Design review of a minibinder against an ImmA/IrrE family metallo-endopeptidase

The target was an ImmA/IrrE family metallo-endopeptidase from Bacillota, possibly a single domain of the protein.

Target sequence: MKFTVNNLEWTMAFTDADKAFLNENGNTILGLTEYVNQTISIRKGMTKELTRSTVIHELCHCFLFSFGFCAESYDEEAVCNLFGSHADAILDLTDKFMKERGE

Starting binder sequence: GLAEELAELEAEVEDPFLQGAVRYAGHHLRMYIAGDLTRRQYRKQLDFVEREHRKVARPSQLGFLSWLFDRARAYN

Folding the sequences together gives this model.
Amino acid sequence: MKFTVNNLEWTMAFTDADKAFLNENGNTILGLTEYVNQTISIRKGMTKELTRSTVIHELCHCFLFSFGFCAESYDEEAVCNLFGSHADAILDLTDKFMKERGE
Amino acid sequence: GLAEELAELEAEVEDPFLQGAVRYAGHHLRMYIAGDLTRRQYRKQLDFVEREHRKVARPSQLGFLSWLFDRARAYN
Repeated sequence: MKFTVNNLEWTMAFTDADKAFLNENGNTILGLTEYVNQTISIRKGMTKELTRSTVIHELCHCFLFSFGFCAESYDEEAVCNLFGSHADAILDLTDKFMKERGE
Repeated sequence: GLAEELAELEAEVEDPFLQGAVRYAGHHLRMYIAGDLTRRQYRKQLDFVEREHRKVARPSQLGFLSWLFDRARAYN
């Protein structure tokens, strides 16, 4: 799924390989937002509810970055603005992605 | 101005990785010029973007990254 946030083009997709979802400690992660290539990867094989939660989580990273909030230094105001200005967009993109999964 | 120079540079750079870095510098600069970012937020975003690129950059690309983000951070 391709989409635009604040003039940045992003791609979100399920990955076929669980191995790509290990952190530096070898622990499994469920999704990954990569800023250099503007991609979001979602692990296959999760429940519908966990998939939806993970998609929303990664879209929060995507939106925060696209509107100029550093992933390591955003504050309470950034979180409040995310919800006030972008929650509907995030949920709409989430619903679209979940529908393309066939669920 | 610098925003226009970065747009021209993005069009001229052949390396897709470096071209993407130029695009990001321009993206954040335009938000800063528009008043959407404070100077502190702008500089923090540039620092973050440079770090992310340096994690995966080839040695031959590091000089360009340093030059690019130093120039962007110096914008008044």

All structures and binding effects described here were predicted rather than measured, and they may be mistaken.

Carrying V49M and H53I, the binder of round 1 was predicted to be much weaker than the parent sequence, at this point the starting design. Both positions lay in the binder's third helix, where Val49 had rested against the target's Phe65 and His53 against its Val36. The variant could not be placed reliably on the target. A long methionine may have crowded Phe65, or a branched isoleucine may have fitted poorly against Val36, but the two effects could not be separated.

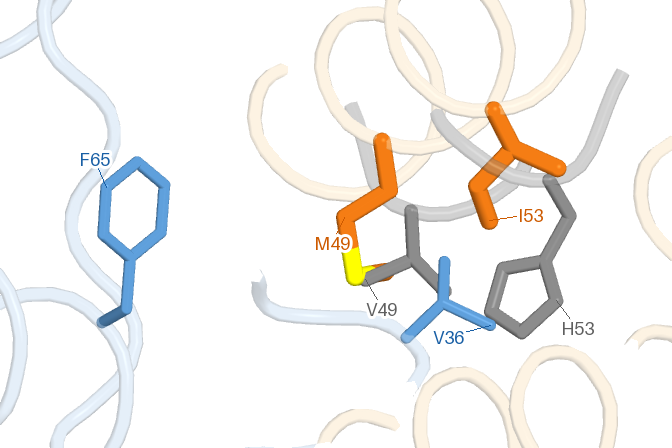
H53I and V49M near the target's Val36 and Phe65, with old side chains in gray, new ones in orange and target residues in blue. These views use one predicted model apiece and draw its polar contacts as dashes; some don't hold up in repeat predictions, and the text doesn't count them.

In round 2, the predicted effect of F48V with E52D on affinity was strongly detrimental. Phe48, also in the third helix, had lain against the target's Tyr35, Phe65 and Cys70, while Glu52 only grazed Tyr35 and Val36. Both mutations shortened a side chain, and no dependable binding mode emerged. Losing the ring from a hydrophobic patch seemed the likelier cause, although this pair alone could not establish that.

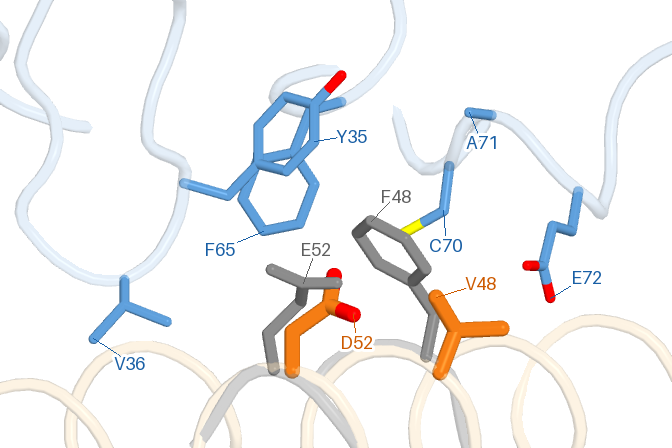
F48V and E52D with the target's Tyr35, Val36, Phe65 and Cys70.

Round 3 made F48L alone, which produced far looser predicted binding than the parent sequence. The position of the binder on the target again became uncertain. Leucine kept the hydrophobic character but lacked a flat aromatic face, which suggested that the target's Tyr35 and Phe65 called for a particular shape as well as a nonpolar surface.

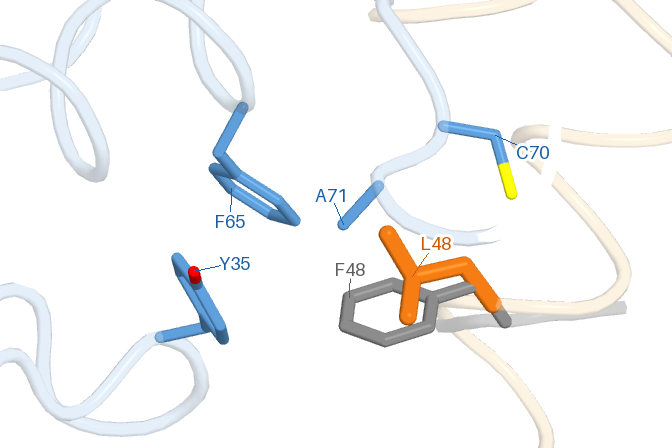
F48L beside the target's Tyr35, Phe65 and Cys70.

The F48R variant of round 4 was expected to bind much less avidly than the parent sequence. It gave no trustworthy complex to inspect. Arginine had ample length, but it would have brought a flexible, charged side chain to the largely nonpolar target surface that phenylalanine had covered.

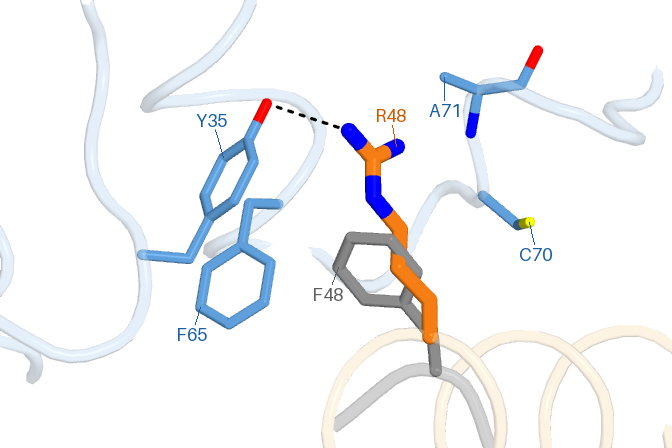
F48R beside the target's Tyr35, Phe65 and Cys70.

Following Q41V with F48L in round 5, predicted affinity decreased relative to the parent sequence. Gln41, earlier in the third helix, had only brushed the target's Phe69. The loss was smaller than with F48L alone, but neither variant settled into a reliable pose, so there was no structural account of what the valine did.

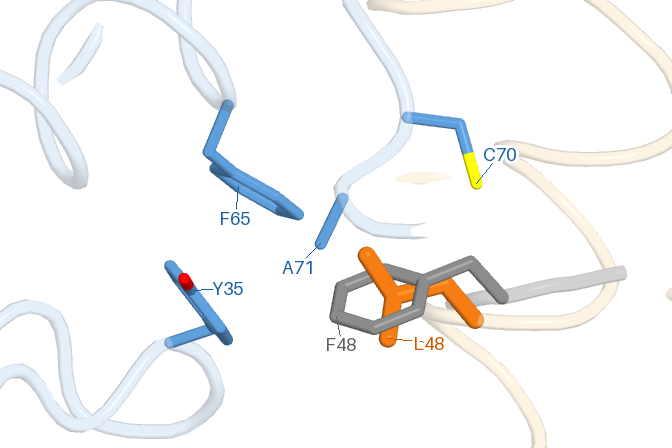
The F48L mutation of this pair, with the target's Tyr35, Phe65 and Cys70.

With F48A, the binder of round 6 was modelled as weaker than the parent sequence. Alanine removed the ring that had met the target's Tyr35, Phe65 and Cys70, and the docking was again uncertain. It cost less than leucine or arginine had, so the penalty did not simply follow the volume removed. None of the mutations so far was kept.

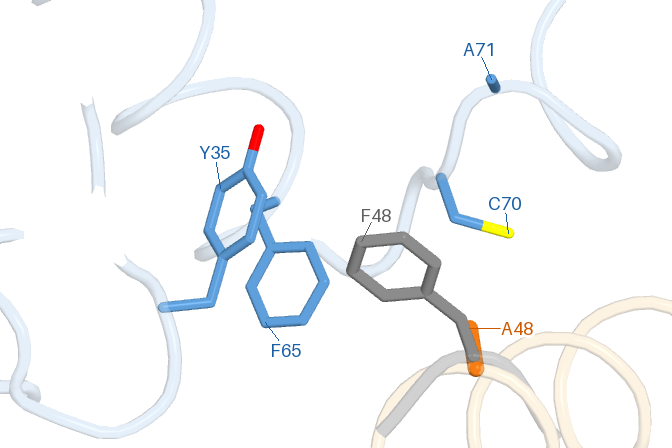
F48A beside the target's Tyr35, Phe65 and Cys70.

In round 7, the expected effect of Q41R with H53F on affinity was beneficial. Where Gln41 had scarcely reached the target's Phe69, Arg41 lay along both Gly68 and Phe69. Phe53 met the target's Val36 as histidine had, but with a wholly nonpolar ring that plausibly suited valine better. Elsewhere, the binder's Arg23 gained a hydrogen bond to the target's Gln38. The credit could not be divided between the mutations, and both entered the parent sequence.

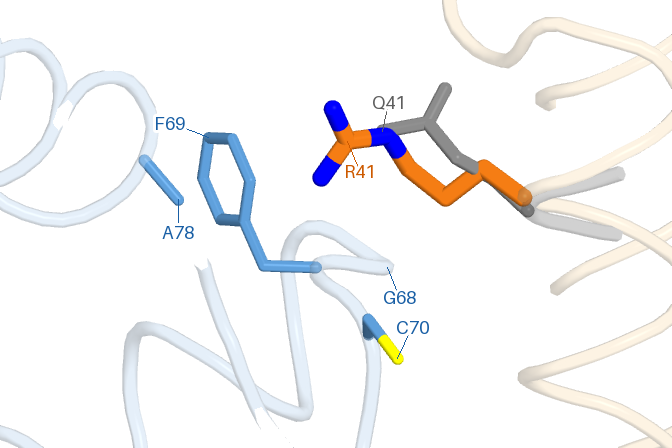
The Q41R mutation of this pair, with the target's Gly68, Phe69 and Cys70.

L37F, in round 8, produced looser modelled binding than the new parent sequence. Leu37 sat in the loop between the binder's second and third helices and touched the target's Gly68. Phenylalanine touched the same glycine and found no further partner. The contacts did not explain the loss, though a rigid ring may have been harder to accommodate so near the target backbone. Leucine was retained.

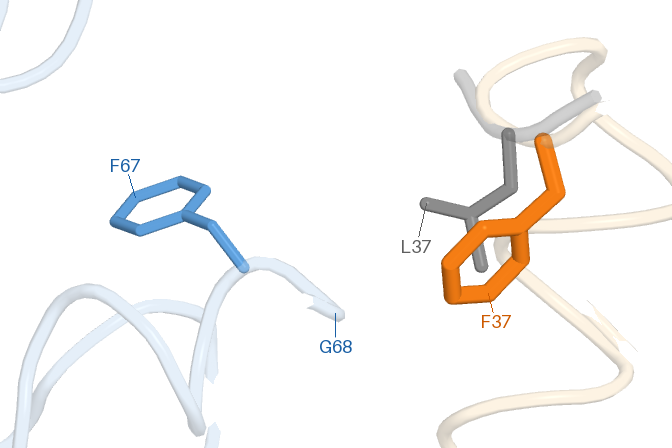
L37F near the target's Phe67 and Gly68.

The M31F variant of round 9 was predicted to bind far less avidly than the parent sequence. Met31, in the binder's second helix, had leaned on the target's Phe67 at the end of a helix. With phenylalanine there, no credible arrangement of the complex was found. Methionine can bend around an aromatic neighbour, and the stiffer, broader ring perhaps could not fit the same space. The mutation was dropped.

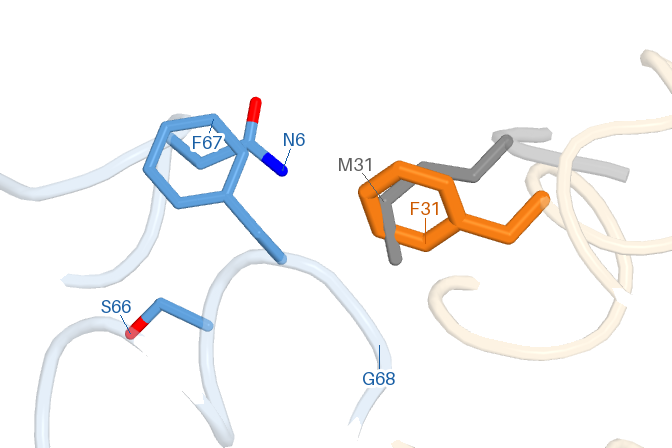
M31F with the target's Asn6, Ser66, Phe67 and Gly68.

After V56E in round 10, computed affinity fell below that of the parent sequence. Val56, late in the third helix, had made a hydrophobic contact with the target's Val36. Glutamate still reached Val36 but brought its negative charge close to the target's Glu34. Repulsion between the two was a reasonable explanation, and valine stayed.

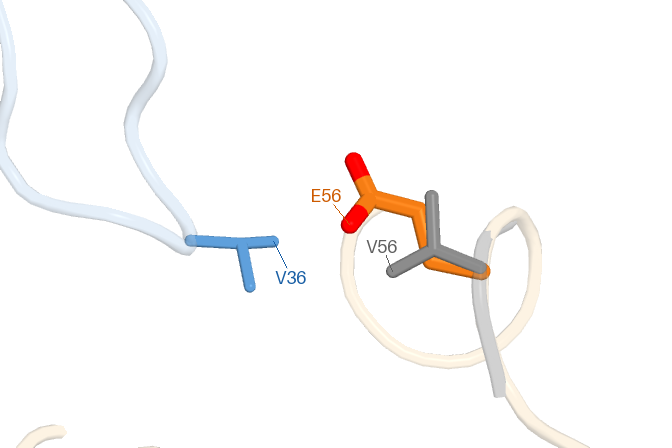
V56E beside the target's Val36.

Carrying F48V, now without E52D, the binder of round 11 was expected to be weaker than the parent sequence. This time the complex could be examined. Phe48 had touched the target's Tyr35, Phe65 and Ala71 in the parent model, whereas valine reached only Cys70. The binder's His28 also lost its contact with Phe65. The ring thus appeared to help seat both helices against that target residue, and it was kept.

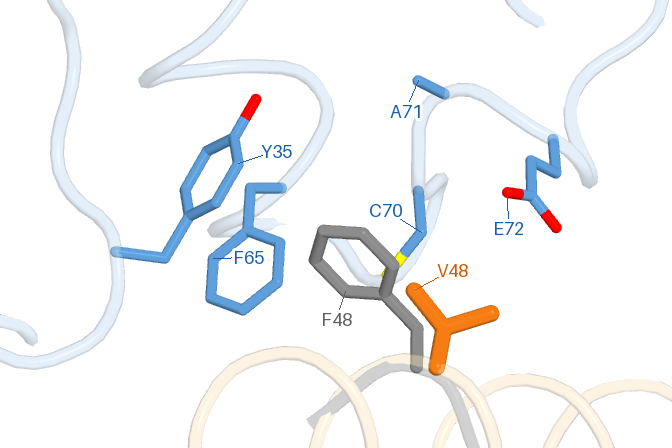
F48V with the target's Tyr35, Phe65, Cys70 and Ala71.

The predicted effect of Q45I on affinity in round 12 was detrimental. Gln45, in the third helix, had donated a hydrogen bond to the backbone of the target's Phe65 and rested on Gly68. Isoleucine touched Phe65, Gly68 and Cys70 but could not supply that bond. The added nonpolar contact apparently did not make up for the slim, polar glutamine, which remained in place.

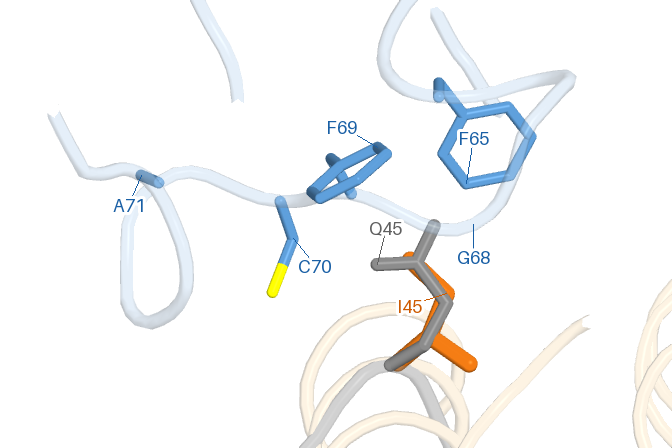
Q45I with the target's Phe65, Gly68, Phe69 and Cys70.

In round 13, F48Y gave looser predicted binding than the parent sequence. Tyrosine preserved the contacts with the target's Tyr35 and Phe65, and met Cys70 and Glu72 in place of Ala71. Its hydroxyl gained no hydrogen bond to the target, so it may have been partly buried without compensation, or may have nudged the ring. Even this close relative did not replace phenylalanine.

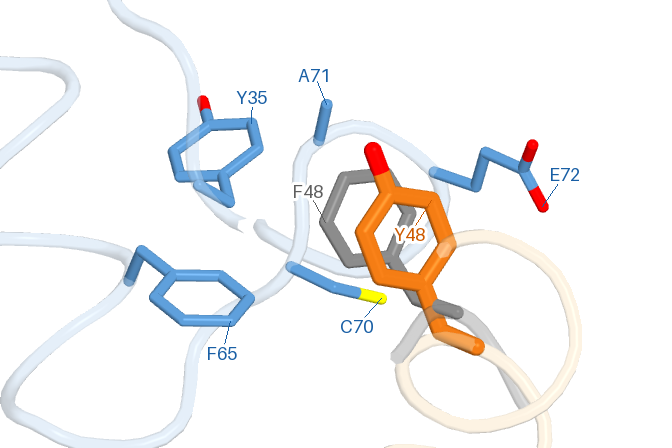
F48Y with the target's Tyr35, Phe65, Cys70 and Glu72.

The Y24Q variant of round 14 was predicted to bind more avidly than the parent sequence. Tyr24, in the second helix, had pressed against the target's Leu8, Tyr35, Gln38 and Phe65, with hydrogen bonds to the Tyr35 backbone and to Gln38. Glutamine kept those bonds and the Phe65 contact while giving up the other packing, and the bond from the binder's Arg23 to Gln38 disappeared. The contacts alone did not account for the gain, but a smaller, flexible amide may have satisfied the same polar partners with less crowding. Y24Q was carried forward.

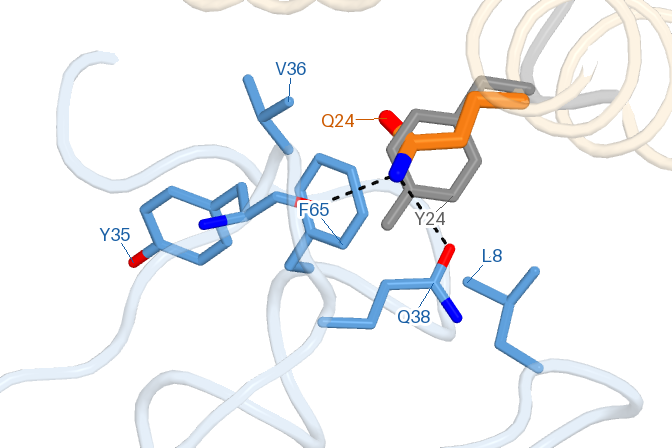
Y24Q with the target's Leu8, Tyr35, Gln38 and Phe65.

Following H28F in round 15, predicted affinity rose above that of the updated parent sequence. His28, a helical turn beyond Gln24, had touched the target's Phe65, and phenylalanine covered Gly68 as well. The binder's Gln45 shifted, forming a hydrogen bond to the Phe65 backbone, absent from this parent's model, while leaving Phe69 and Cys70. A nonpolar ring probably suited both the aromatic neighbour and the flat surface at the glycine. H28F joined the parent sequence.

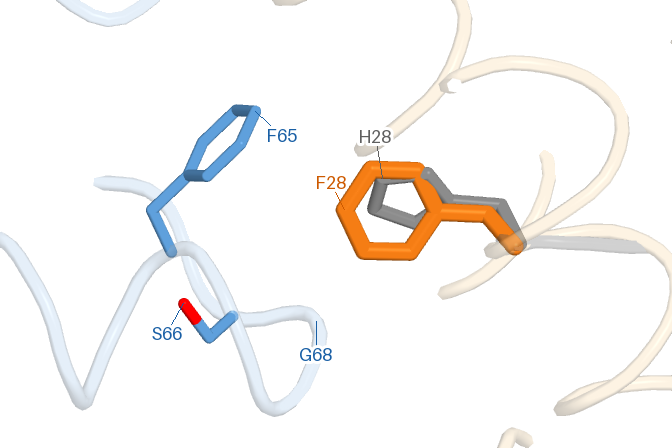
H28F with the target's Phe65, Ser66 and Gly68.

With the reversion R41Q, the binder of round 16 was predicted to bind about as well as the parent sequence. Arg41 had hydrogen-bonded to the backbone of the target's Phe67 and Gly68 and lain against Phe69 and Ser73, whereas glutamine only skimmed Gly68 and Phe69. Those arginine contacts therefore seemed dispensable. This hinted that H53F had mattered more in round 7, although the background had since changed. Arginine was retained.

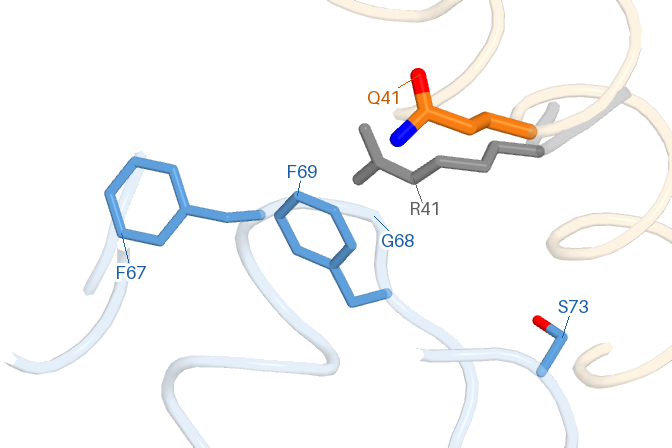
R41Q with the target's Phe67, Gly68, Phe69 and Ser73.

For R40K in round 17, no appreciable effect on affinity was expected. Neither side chain at this third-helix position made a lasting contact with the target, and the positive charge was conserved. The neighbouring Arg41 lost its hydrogen bond to the target's Gly68 backbone at no evident cost, in keeping with round 16. The parent sequence stood.

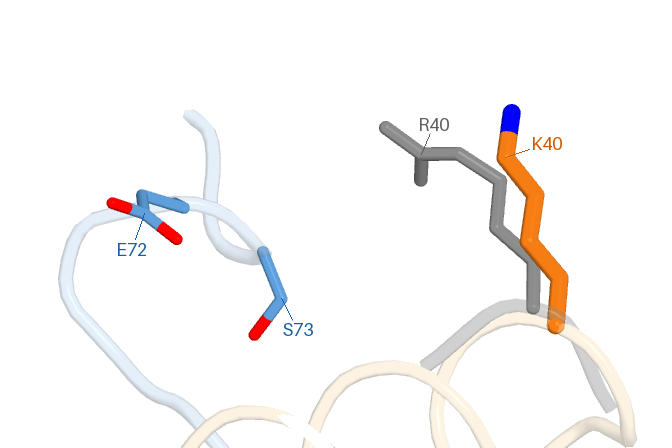
R40K with the target's Glu72 and Ser73.

Q45Y, in round 18, produced much looser modelled binding than the parent sequence. Tyrosine hydrogen-bonded to the backbone of the target's Phe69 as well as Phe65, and spread over Phe65, Gly68, Phe69 and Cys70. However, the binder's Lys44 lost the target's Ser73, and its Phe48 lost Cys70. The bulky ring may have wedged the third helix away from this loop. As with isoleucine, wider contact at position 45 brought no benefit, and glutamine stayed.

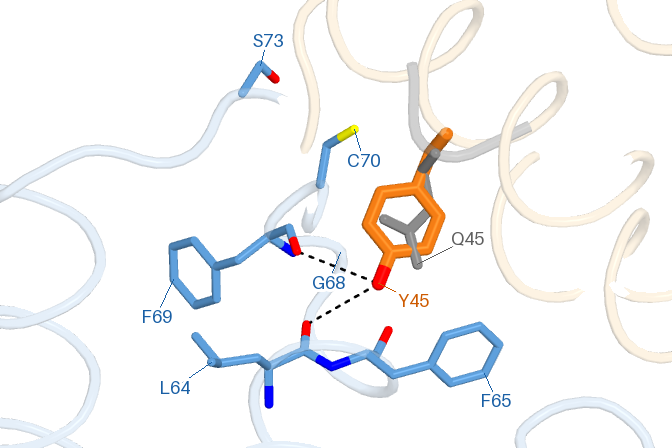
Q45Y with the target's Phe65, Gly68, Phe69 and Cys70.

The variant with F28M and R40L in round 19 was expected to bind far less avidly than the parent sequence. Methionine made only glancing contact with the target's Phe65 and Gly68, which Phe28 had covered, and position 40 still had no steady partner. The binder's Arg41 and Gln45 lost their bonds to the Gly68 and Phe65 backbones, respectively, while Gln45 picked up Phe69. Loss of the ring was the more plausible cause, but an effect of removing the charge at position 40 could not be excluded. Neither mutation was kept.

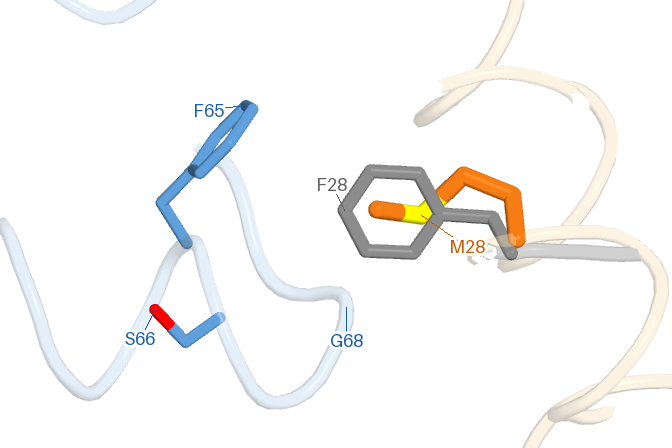
The F28M mutation of this pair, with the target's Phe65, Ser66 and Gly68.

The best design was the one from round 15, combining Y24Q, H28F, Q41R and H53F. It was predicted to bind far better than the starting design, with a confidently modelled interface.

Final binder sequence: GLAEELAELEAEVEDPFLQGAVRQAGHFLRMYIAGDLTRRRYRKQLDFVEREFRKVARPSQLGFLSWLFDRARAYN

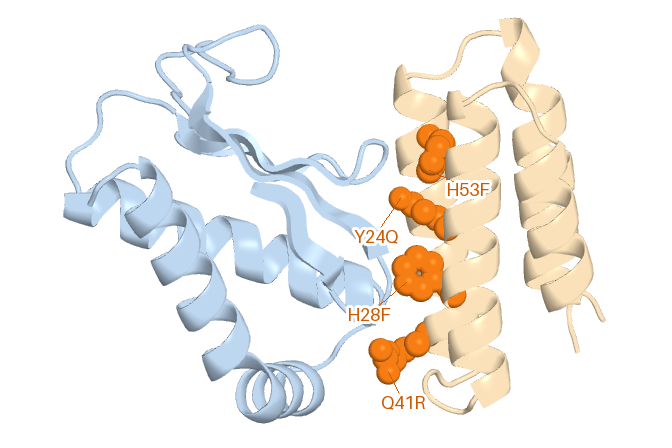
The whole final complex, with the target in pale blue, the binder in pale orange and the side chains that differ from the start as orange spheres.

Overall, the predictions favored a binder that surrounded the target's Phe65 and extended to Tyr35 and Val36 on one side and the Gly68 loop on the other. On the binder, they favored phenylalanine at 48, where every substitute lost ground, and at 28, with Val49 alongside. Glutamine was preferred at 24 and 45, where it could reach the target backbone without much bulk. The target's Val36 was met by the binder's nonpolar Phe17, Phe53 and Val56, while Met31 and Leu37 fared better than phenylalanine against the target's Phe67 and Gly68. The binder's His27, bonded to the Ser66 backbone, and Arg51, paired with Glu72, also contacted the target but were never varied. Binder positions 40 and 41 tolerated lysine and glutamine, respectively. The predictions disfavored rings at 31, 37 and 45, isoleucine at 45, a negative charge at 56 near the target's Glu34, and any replacement tried for Phe48.